User: The target is an M48 family peptidase from a Candidatus Saccharibacteria bacterium.

Target sequence: MKIIQVPDVGEVQLVKHAKSRSIRMTITHTGGVRITLPKWTPYQAGTAFAHAKKDWILAHRQTEDKLQHGFAVGKFHHLYFQVNNELTSVSTRQKGSELWVSYPPQLSVDDPSVQTAARRISIKALRKQAENLLPKRLSDLADRHGFTYKSIEVRQLKARWGSCNNKQEITLNLFLMQLPWELIDYVLIHELTHTQALHHGEDFWRIFETALPGAKKMRKQLHTYKPSFAS

Starting minibinder: MKLDEDYEIMAEIEEFEDGTDVDLFLYAENPKKSLGPNYPNLQVVFFEDEDGEVELADIMDYGSDIELTEEDIEELKEVAREILEEER

The predicted pose of the binder on its target:
């Protein structure tokens, strides 16, 4: 194991793994950066890789969305910010479709504490929207196209829109609420297709396109979005 | 398919109370297949449950039109297992 310093990134851990056949990079669960090297690959190759991938590291480590006044939160809410001279700390309040973040005058909208509060209340709103809307929509699509599944849950996921395991238990990302409905349906039918075909082979795409004509085209649209507020 | 020759693999780990996701982002080495430095061709997610069993959780194909074989999935699953071992 070797630890190096990379400008703007900080510490990067270099490790050798006997089974590894290529250099790879991992953002660990704590946000650290690890580069795994084949046993025969010198550490200097790992150092060069870290420098070459600096922009990738920074983009994937700093995934904090910056939320602004009037930002649409899912299908039904909008986020608002206001200064309140009587406050000593950040306060949030939901009033119907309005999500309010109030903060003391010494802070700004861009202050980390204000942004954290904004993300928290917005995620809470997205979760409620997703839990109210997605299970019924999934059920209606499943009935329409002849799919069955065991269960559905809603989670906040960083790296995927949804999943379907081999027990036909479906997980959906609350950030689906930030997508246009047509792309939400793409993801829902994608997961339903996995109840009949786990891999993206010929059978998967045949089933998927039957249920959603034009699915391959909509895939291109979906890749312009991330499961985050930054879409 | 020779995944480690055809793709550069980047990974992210996310922990939950009931297990751990390993997200594998596959970037095509072939410039004609690449979607750009910030756009993976494939995102393949594995989930490790509380018993240490690792299963495929999702595949997101961003425009590669690549059909992963069962052998490809098992190769990626082994990469996911290696990443999880490195966390320990």
């Amino acid at each position: 194991m070797k630890i190096i310093q990379v400008p703007d990134v900080g510490e990067v851990q270099l490790v050798k793994h006997a089974k590894s056949r290529s250099i790879r990079m991992t953002i660990t669960h704590t946000g650290g950066v690890r580069i795994t090297l084949p046993k025969w690959t010198p550490y200097q190759a790992g150092t060069a890789f870290a420098h070459a991938k600096k922009d990738w590291i920074l983009a994937h480590r700093q995934t904090e969305d910056k939320l602004q006044h009037g930002f649409a939160v899912g299908k039904f809410h909008h986020l608002y910010f206001q200064v309140n001279n009587e406050l000593t700390s950040v306060s949030t309040r939901q009033k119907g479709s309005e999500l309010w973040v109030s903060y003391p005058p010494q802070l700004s909208v861009d202050d980390p504490s204000v942004q954290t509060a904004a993300r928290r209340i917005s995620i809470k709103a997205l979760r409620k929207q997703a839990e109210n809307l997605l299970p019924k929509r999934l059920s209606d699509l499943a009935d329409r196209h002849g799919f069955t599944y065991k269960s559905i849950e809603v989670r906040q996921l960083k790296a995927r829109w949804g999943s379907c395991n081999n027990k036909q238990e479906i997980t959906l990302n609350l950030f689906l609420m930030q997508l246009p409905w047509e792309l939400i349906d793409y993801v829902l039918i994608h997961e339903l297709t996995h109840t009949q075909a786990l891999h993206h082979g010929e059978d998967f795409w045949r089933i998927f396109e039957t249920a959603l004509p034009g699915a391959k085209k909509m895939r291109k649209q979906l890749h312009t979005y991330k499961p985050s507020f930054a879409s | 398919m020779k995944l480690d020759e055809d793709y550069e693999i980047m990974a992210e780990i996310e922990e939950f109370e009931d297990g751990t996701d390993v997200d594998l982002f596959l970037y095509a080495e072939n410039p004609k297949k690449s979607l750009g430095p910030n756009y993976p061709n494939l995102q393949v997610v594995f989930f490790e449950d509380e018993d240490g069993e690792v299963e495929l959780a999702d595949i997101m194909d961003y425009g590669s039109d690549i059909e992963l074989t069962e052998e490809d999935i098992e190769e990626l699953k082994e990469v996911a297992r290696e990443i999880l071992e490195e966390e320990r």

Reply: All structures and outcomes here are model predictions, untested by experiment.

User: What happens when the binder gets I to V at position 13 and E to N at position 82?

Reply: Predicted affinity falls sharply, and the variant has no reliable docked structure. The binder's I13, in strand 1, lies against target T26, T28 and H29 and pairs backbones with I27, while its helical E82 forms a salt bridge with target R24. Valine is smaller and asparagine uncharged, so either could be responsible.

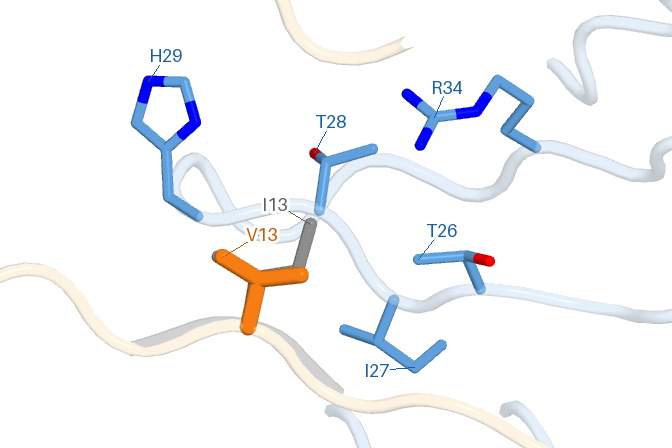
I to V at position 13, overlaid on the earlier pose near target T26 to H29, with the old side chain gray, the new orange and target residues blue. Only one of the repeated predictions is pictured each time, with dashes for its possible hydrogen bonds; the description keeps to bonds found in a majority of the models.

User: What about V to M at position 45 and L to I at position 56?

Reply: This is expected to be a weaker binder. In strand 3, V45 rests against target R160; methionine loses that contact, and isoleucine in strand 4 loses a marginal one with target L198 and H199. The binder shifts, giving up hydrogen bonds to the target backbone at K158 and A159.

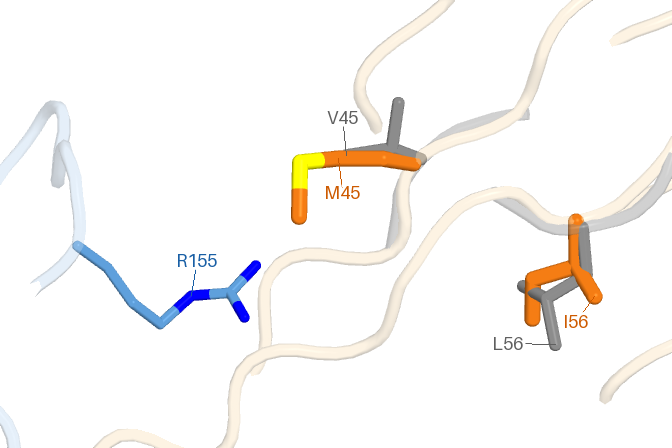
L to I at position 56 and V to M at position 45, with the old binder overlaid on the new pose near target R155.

User: And M to I at position 10, F to Y at position 16 and E to F at position 82?

Reply: These mutations are predicted to weaken binding greatly, leaving no trustworthy pose. The binder's flexible M10 nestles among target M25, F49, K53 and W56, where branched isoleucine may fit poorly. Position 82 again loses its charge, and position 16 adds a hydroxyl beside target L157. The effects cannot be separated.

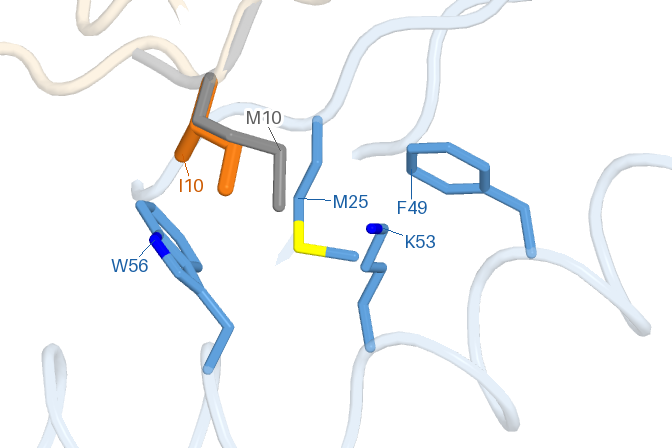
M to I at position 10, overlaid on the earlier pose among target M25, F49, K53 and W56.

User: How about E to L at position 12, E to D at position 14 and E to D at position 87?

Reply: Predicted affinity rises, making this the running best. Position 12 moves from target I27 to A159, nonpolar neighbors that plausibly suit leucine better than glutamate. The binder's D14 adds a salt bridge with target K158, and its D87 keeps the polar links to target H29 and R34.

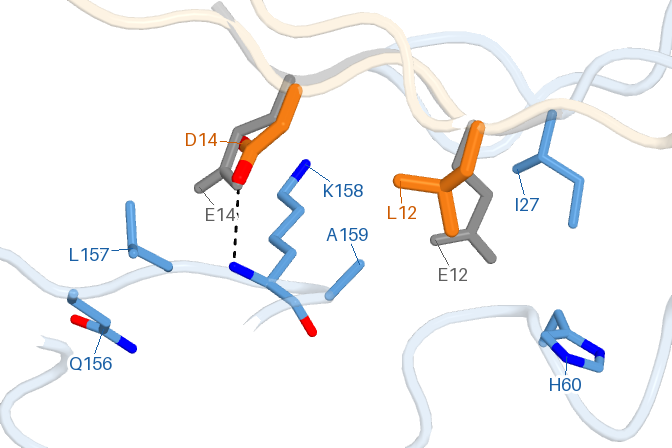
E to L at position 12 and E to D at position 14, near target I27, K158 and A159.

User: From there, what about E to H at position 15, I to T at position 59 and D to W at position 61?

Reply: Predicted affinity holds steady, so the running best stays. Histidine hydrogen-bonds to target H29, and threonine trades contact with target H199 and H200 for bonds to H194 and L198. Tryptophan spreads across target H199, F204 and W205 but loses the R219 salt bridge, perhaps an even exchange.

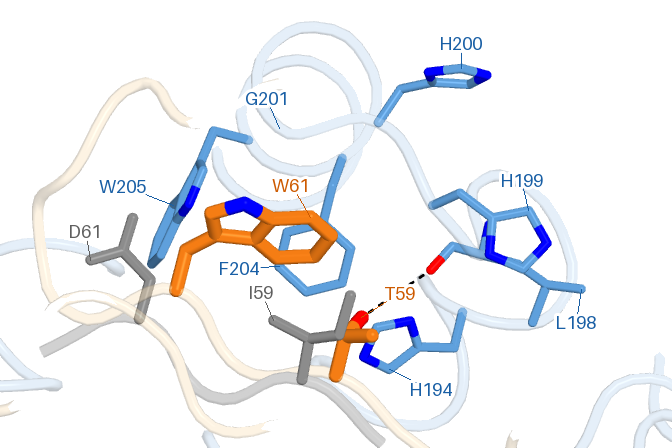
D to W at position 61 and I to T at position 59, near target H194, H200 and W205.

User: What comes of A to Y at position 11, I to Q at position 59 and Y to L at position 62?

Reply: The step is predicted to weaken binding. The binder's A11 pairs backbones with target M25 and I27. With tyrosine there, both it and binder I13 lose their pairing with I27, suggesting that bulk pries the strands apart. The other mutations keep their contacts.

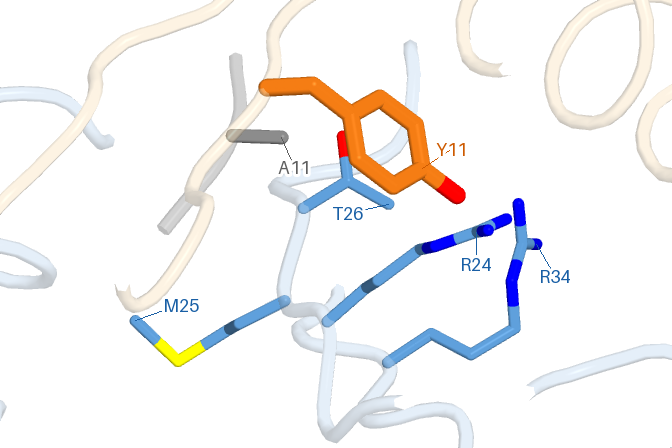
A to Y at position 11, beside target R24, M25 and T26.

User: And F to H at position 16, Y to W at position 39 and E to L at position 55?

Reply: No real change in affinity is predicted. Histidine only grazes target L157, which phenylalanine leaned on, while tryptophan keeps target H223 and adds K220. Leucine drops a faint contact with target N166.

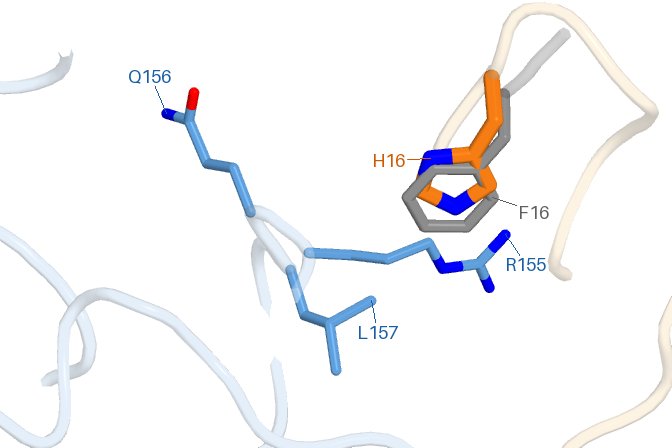
F to H at position 16, near target R155, Q156 and L157.

User: What about Y to M at position 39, D to N at position 61 and I to V at position 73?

Reply: Binding is expected to stay similar. Methionine still meets target H223, and valine draws back from target H199. Asparagine loses the salt bridge to target R219 but hydrogen-bonds with H200, so that charge pair again looks replaceable.

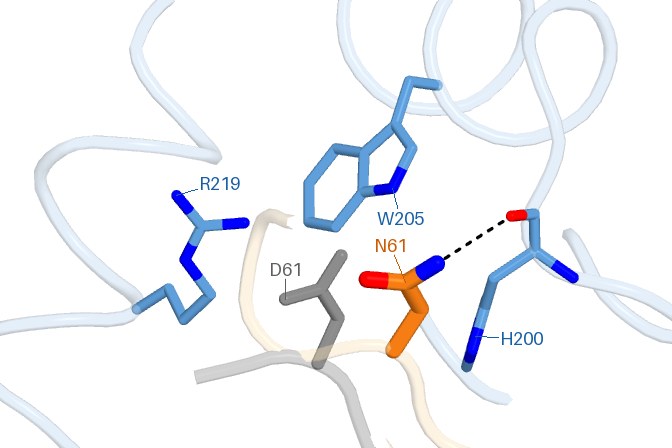
D to N at position 61, near target H200, W205 and R219.

User: How do D to P at position 65 and I to T at position 73 fare?

Reply: Predicted affinity hardly moves. Proline removes a binder loop's salt bridges to target K216 and R219, and threonine leaves target H199. These contacts apparently contribute little.

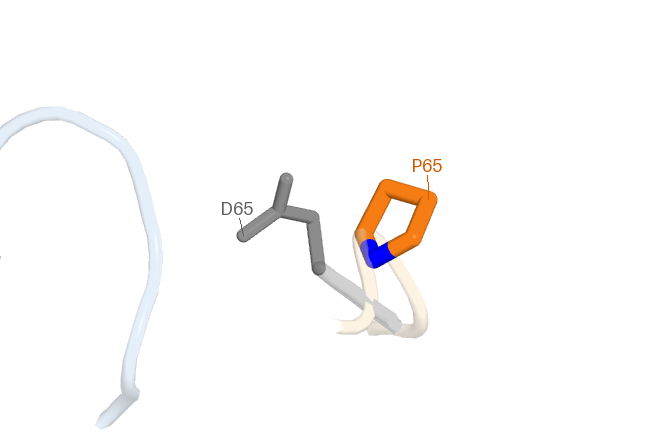
D to P at position 65, with the old binder overlaid on the new pose and no target residue close enough to draw.

User: And Y to N at position 39 with I to V at position 83?

Reply: This is expected to bind about equally well. Asparagine lets go of target H223. Valine, like isoleucine, touches target R24 and bonds to R34 through its backbone.

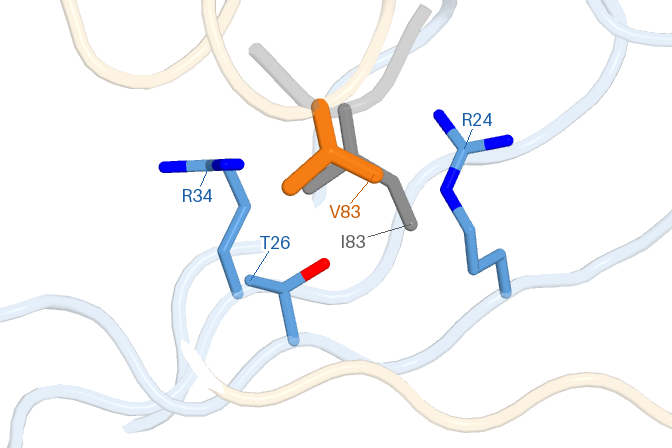
I to V at position 83, near target R24, T26 and R34.

User: What if I to V at position 83 comes with D to E at position 14?

Reply: Predicted affinity is essentially unchanged. Valine behaves as before, and glutamate keeps the hydrogen bond to target K158's backbone without the salt bridge. That bridge therefore seems unlikely to explain the earlier gain.

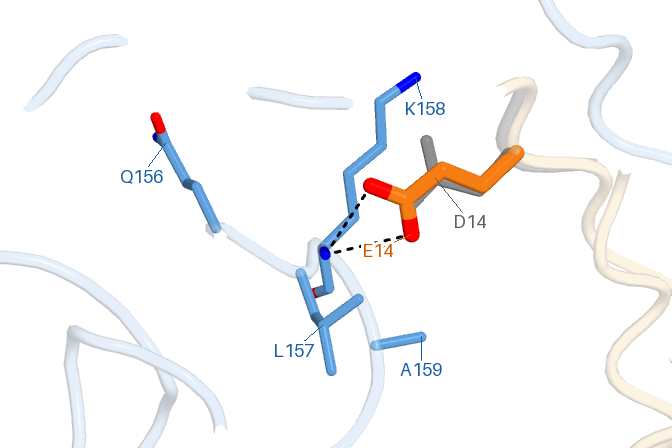
D to E at position 14, beside target L157 and K158.

User: What about F to E at position 16, I to E at position 83 and E to Y at position 86?

Reply: The variant is expected to be a weaker binder. Position 16 still touches target L157, but now with a charged side chain. In the helix, tyrosine reaches target V15 and H17 while losing the salt bridges to R24 and R34 and the hydrogen bond to T36. The binder's new E83 bridges those arginines, apparently without offsetting the step's costs.

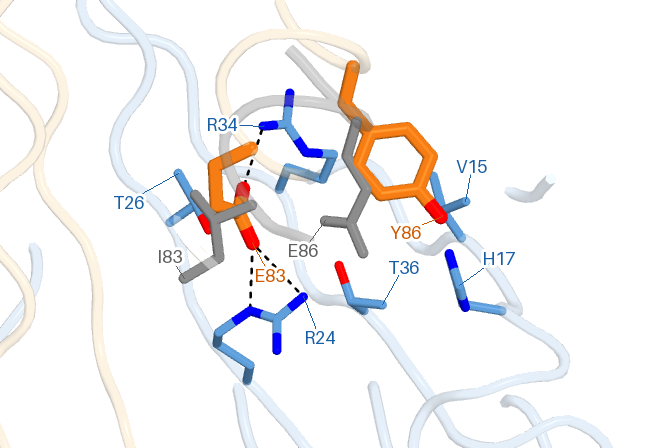
E to Y at position 86 and I to E at position 83, near target H17, R24, R34 and T36.

User: And E to T at position 15 with D to Q at position 65?

Reply: These leave predicted binding much as it is. Threonine keeps contact with target H29, and glutamine touches target K216 with no salt bridges. Neither position seems to need its acid.

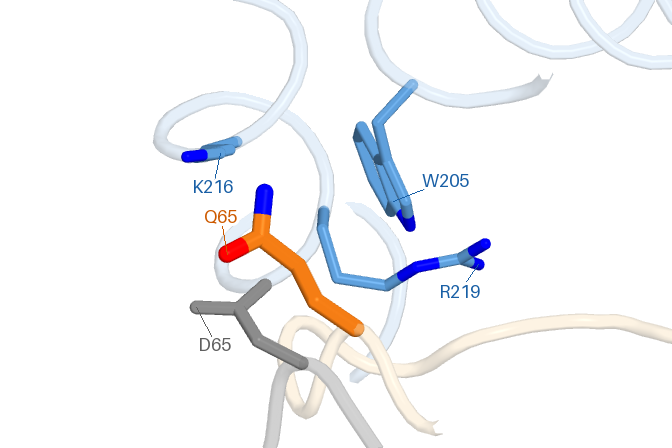
D to Q at position 65, near target W205, K216 and R219.

User: What follows from D to P at position 58 and E to R at position 85?

Reply: Predicted affinity stays level. Proline removes a negative charge near target E191 and contacts C164 and N165, but hydrogen bonds to target H194, K158 and H200 disappear, possibly cancelling any benefit. Position 85 stays clear of the target.

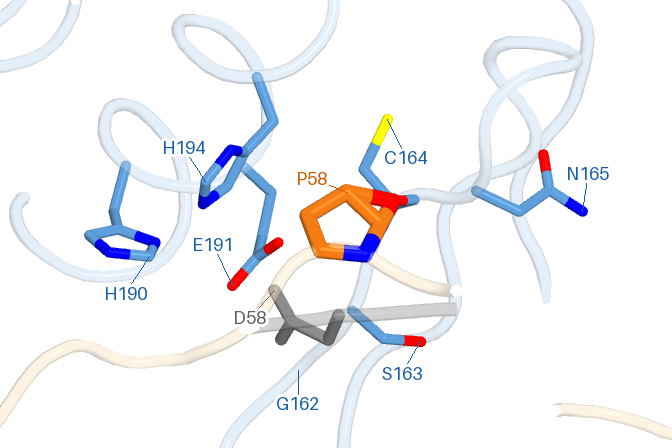
D to P at position 58, near target C164, N165, E191 and H194.

User: How about F to Y at position 16 and Y to H at position 39?

Reply: This is expected to be a stronger binder and becomes the running best. Tyrosine keeps the ring against target L157 and hydrogen-bonds to the backbone of K158, while binder D14 loses its own such bond. Histidine loses contact with target H223. Since position 39 has tolerated varied residues, tyrosine is the likelier contributor.

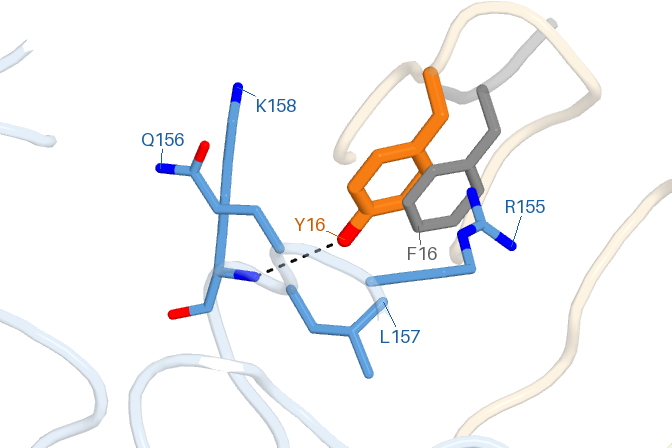
F to Y at position 16, beside target L157 and K158.

User: Building on that, what about F to Q at position 47 and D to A at position 87?

Reply: Predicted affinity falls steeply. Alanine loses the hydrogen bond to target H29 and the salt bridge to R34, and binder I83 and E86 also lose links to R34, suggesting a loosened helix end. The binder's F47 has no lasting target contact, but glutamine there could disturb the fold.

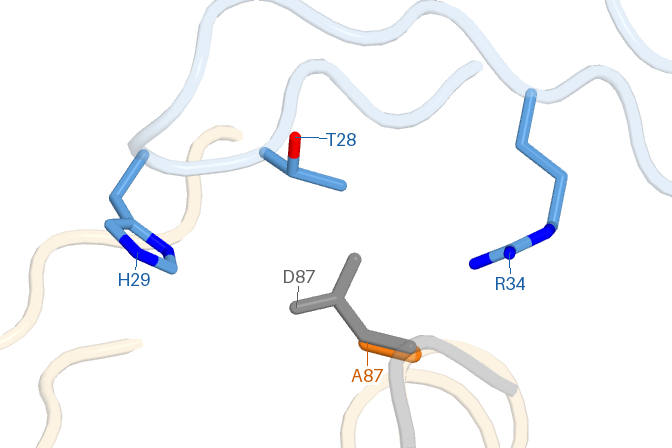
D to A at position 87, near target T28, H29 and R34.

User: And E to H at position 8 with A to S at position 11?

Reply: The step is predicted to be neutral. Histidine replaces the salt bridge to target K53 with a hydrogen bond. Serine preserves the backbone pairing with target M25 and I27 and bonds to T26, consistent with position 11 needing something small.

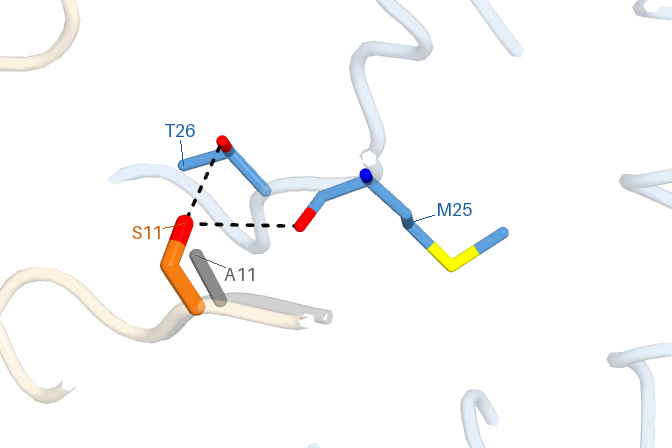
A to S at position 11, beside target M25 and T26.

User: What about E to K at position 15 and E to K at position 29?

Reply: They are predicted to strengthen binding, giving a new running best. Position 15 still touches target H29, and binder position 29 remains off the interface. Elsewhere, binder I59 and M60 gain contact with target H190, while binder D87 loses its salt bridge to target R34. The mutated residues' contacts don't explain the gain.

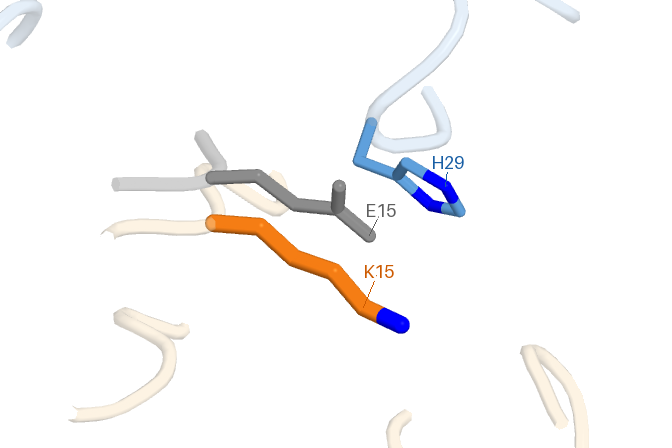
E to K at position 15, beside target H29.

User: Which design is best overall?

Reply: That one, which is expected to be a much stronger binder than the start. It carries L12, D14, K15, Y16, K29, H39 and D87.

Final sequence: MKLDEDYEIMALIDKYEDGTDVDLFLYAKNPKKSLGPNHPNLQVVFFEDEDGEVELADIMDYGSDIELTEEDIEELKEVAREILEEDR

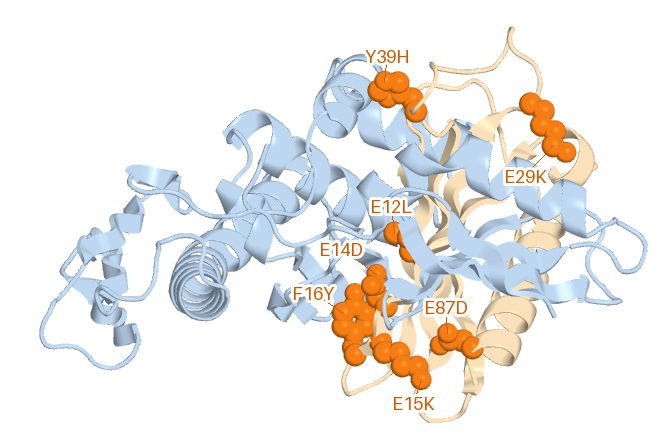
The final complex, with the target pale blue, the binder pale orange and side chains that differ from the start as orange spheres.

User: What does this target want from a binder?

Reply: The predictions favor a strand paired with target M25 to I27, with methionine at binder position 10, a small residue at 11 and isoleucine at 13. Leucine at 12 ends up against target I27, W56 and H60, and tyrosine at 16 against L157. They also favor acids at binder positions 82, 86 and 87, facing target R24, R34 and H29.

Binder positions 39, 61, 65 and 73 look tolerant. Avoid bulk at 11 and removing the helix's target-facing acids, and be wary of changing 45, 47 or 56. Because mutations come in groups, each preference remains an inference.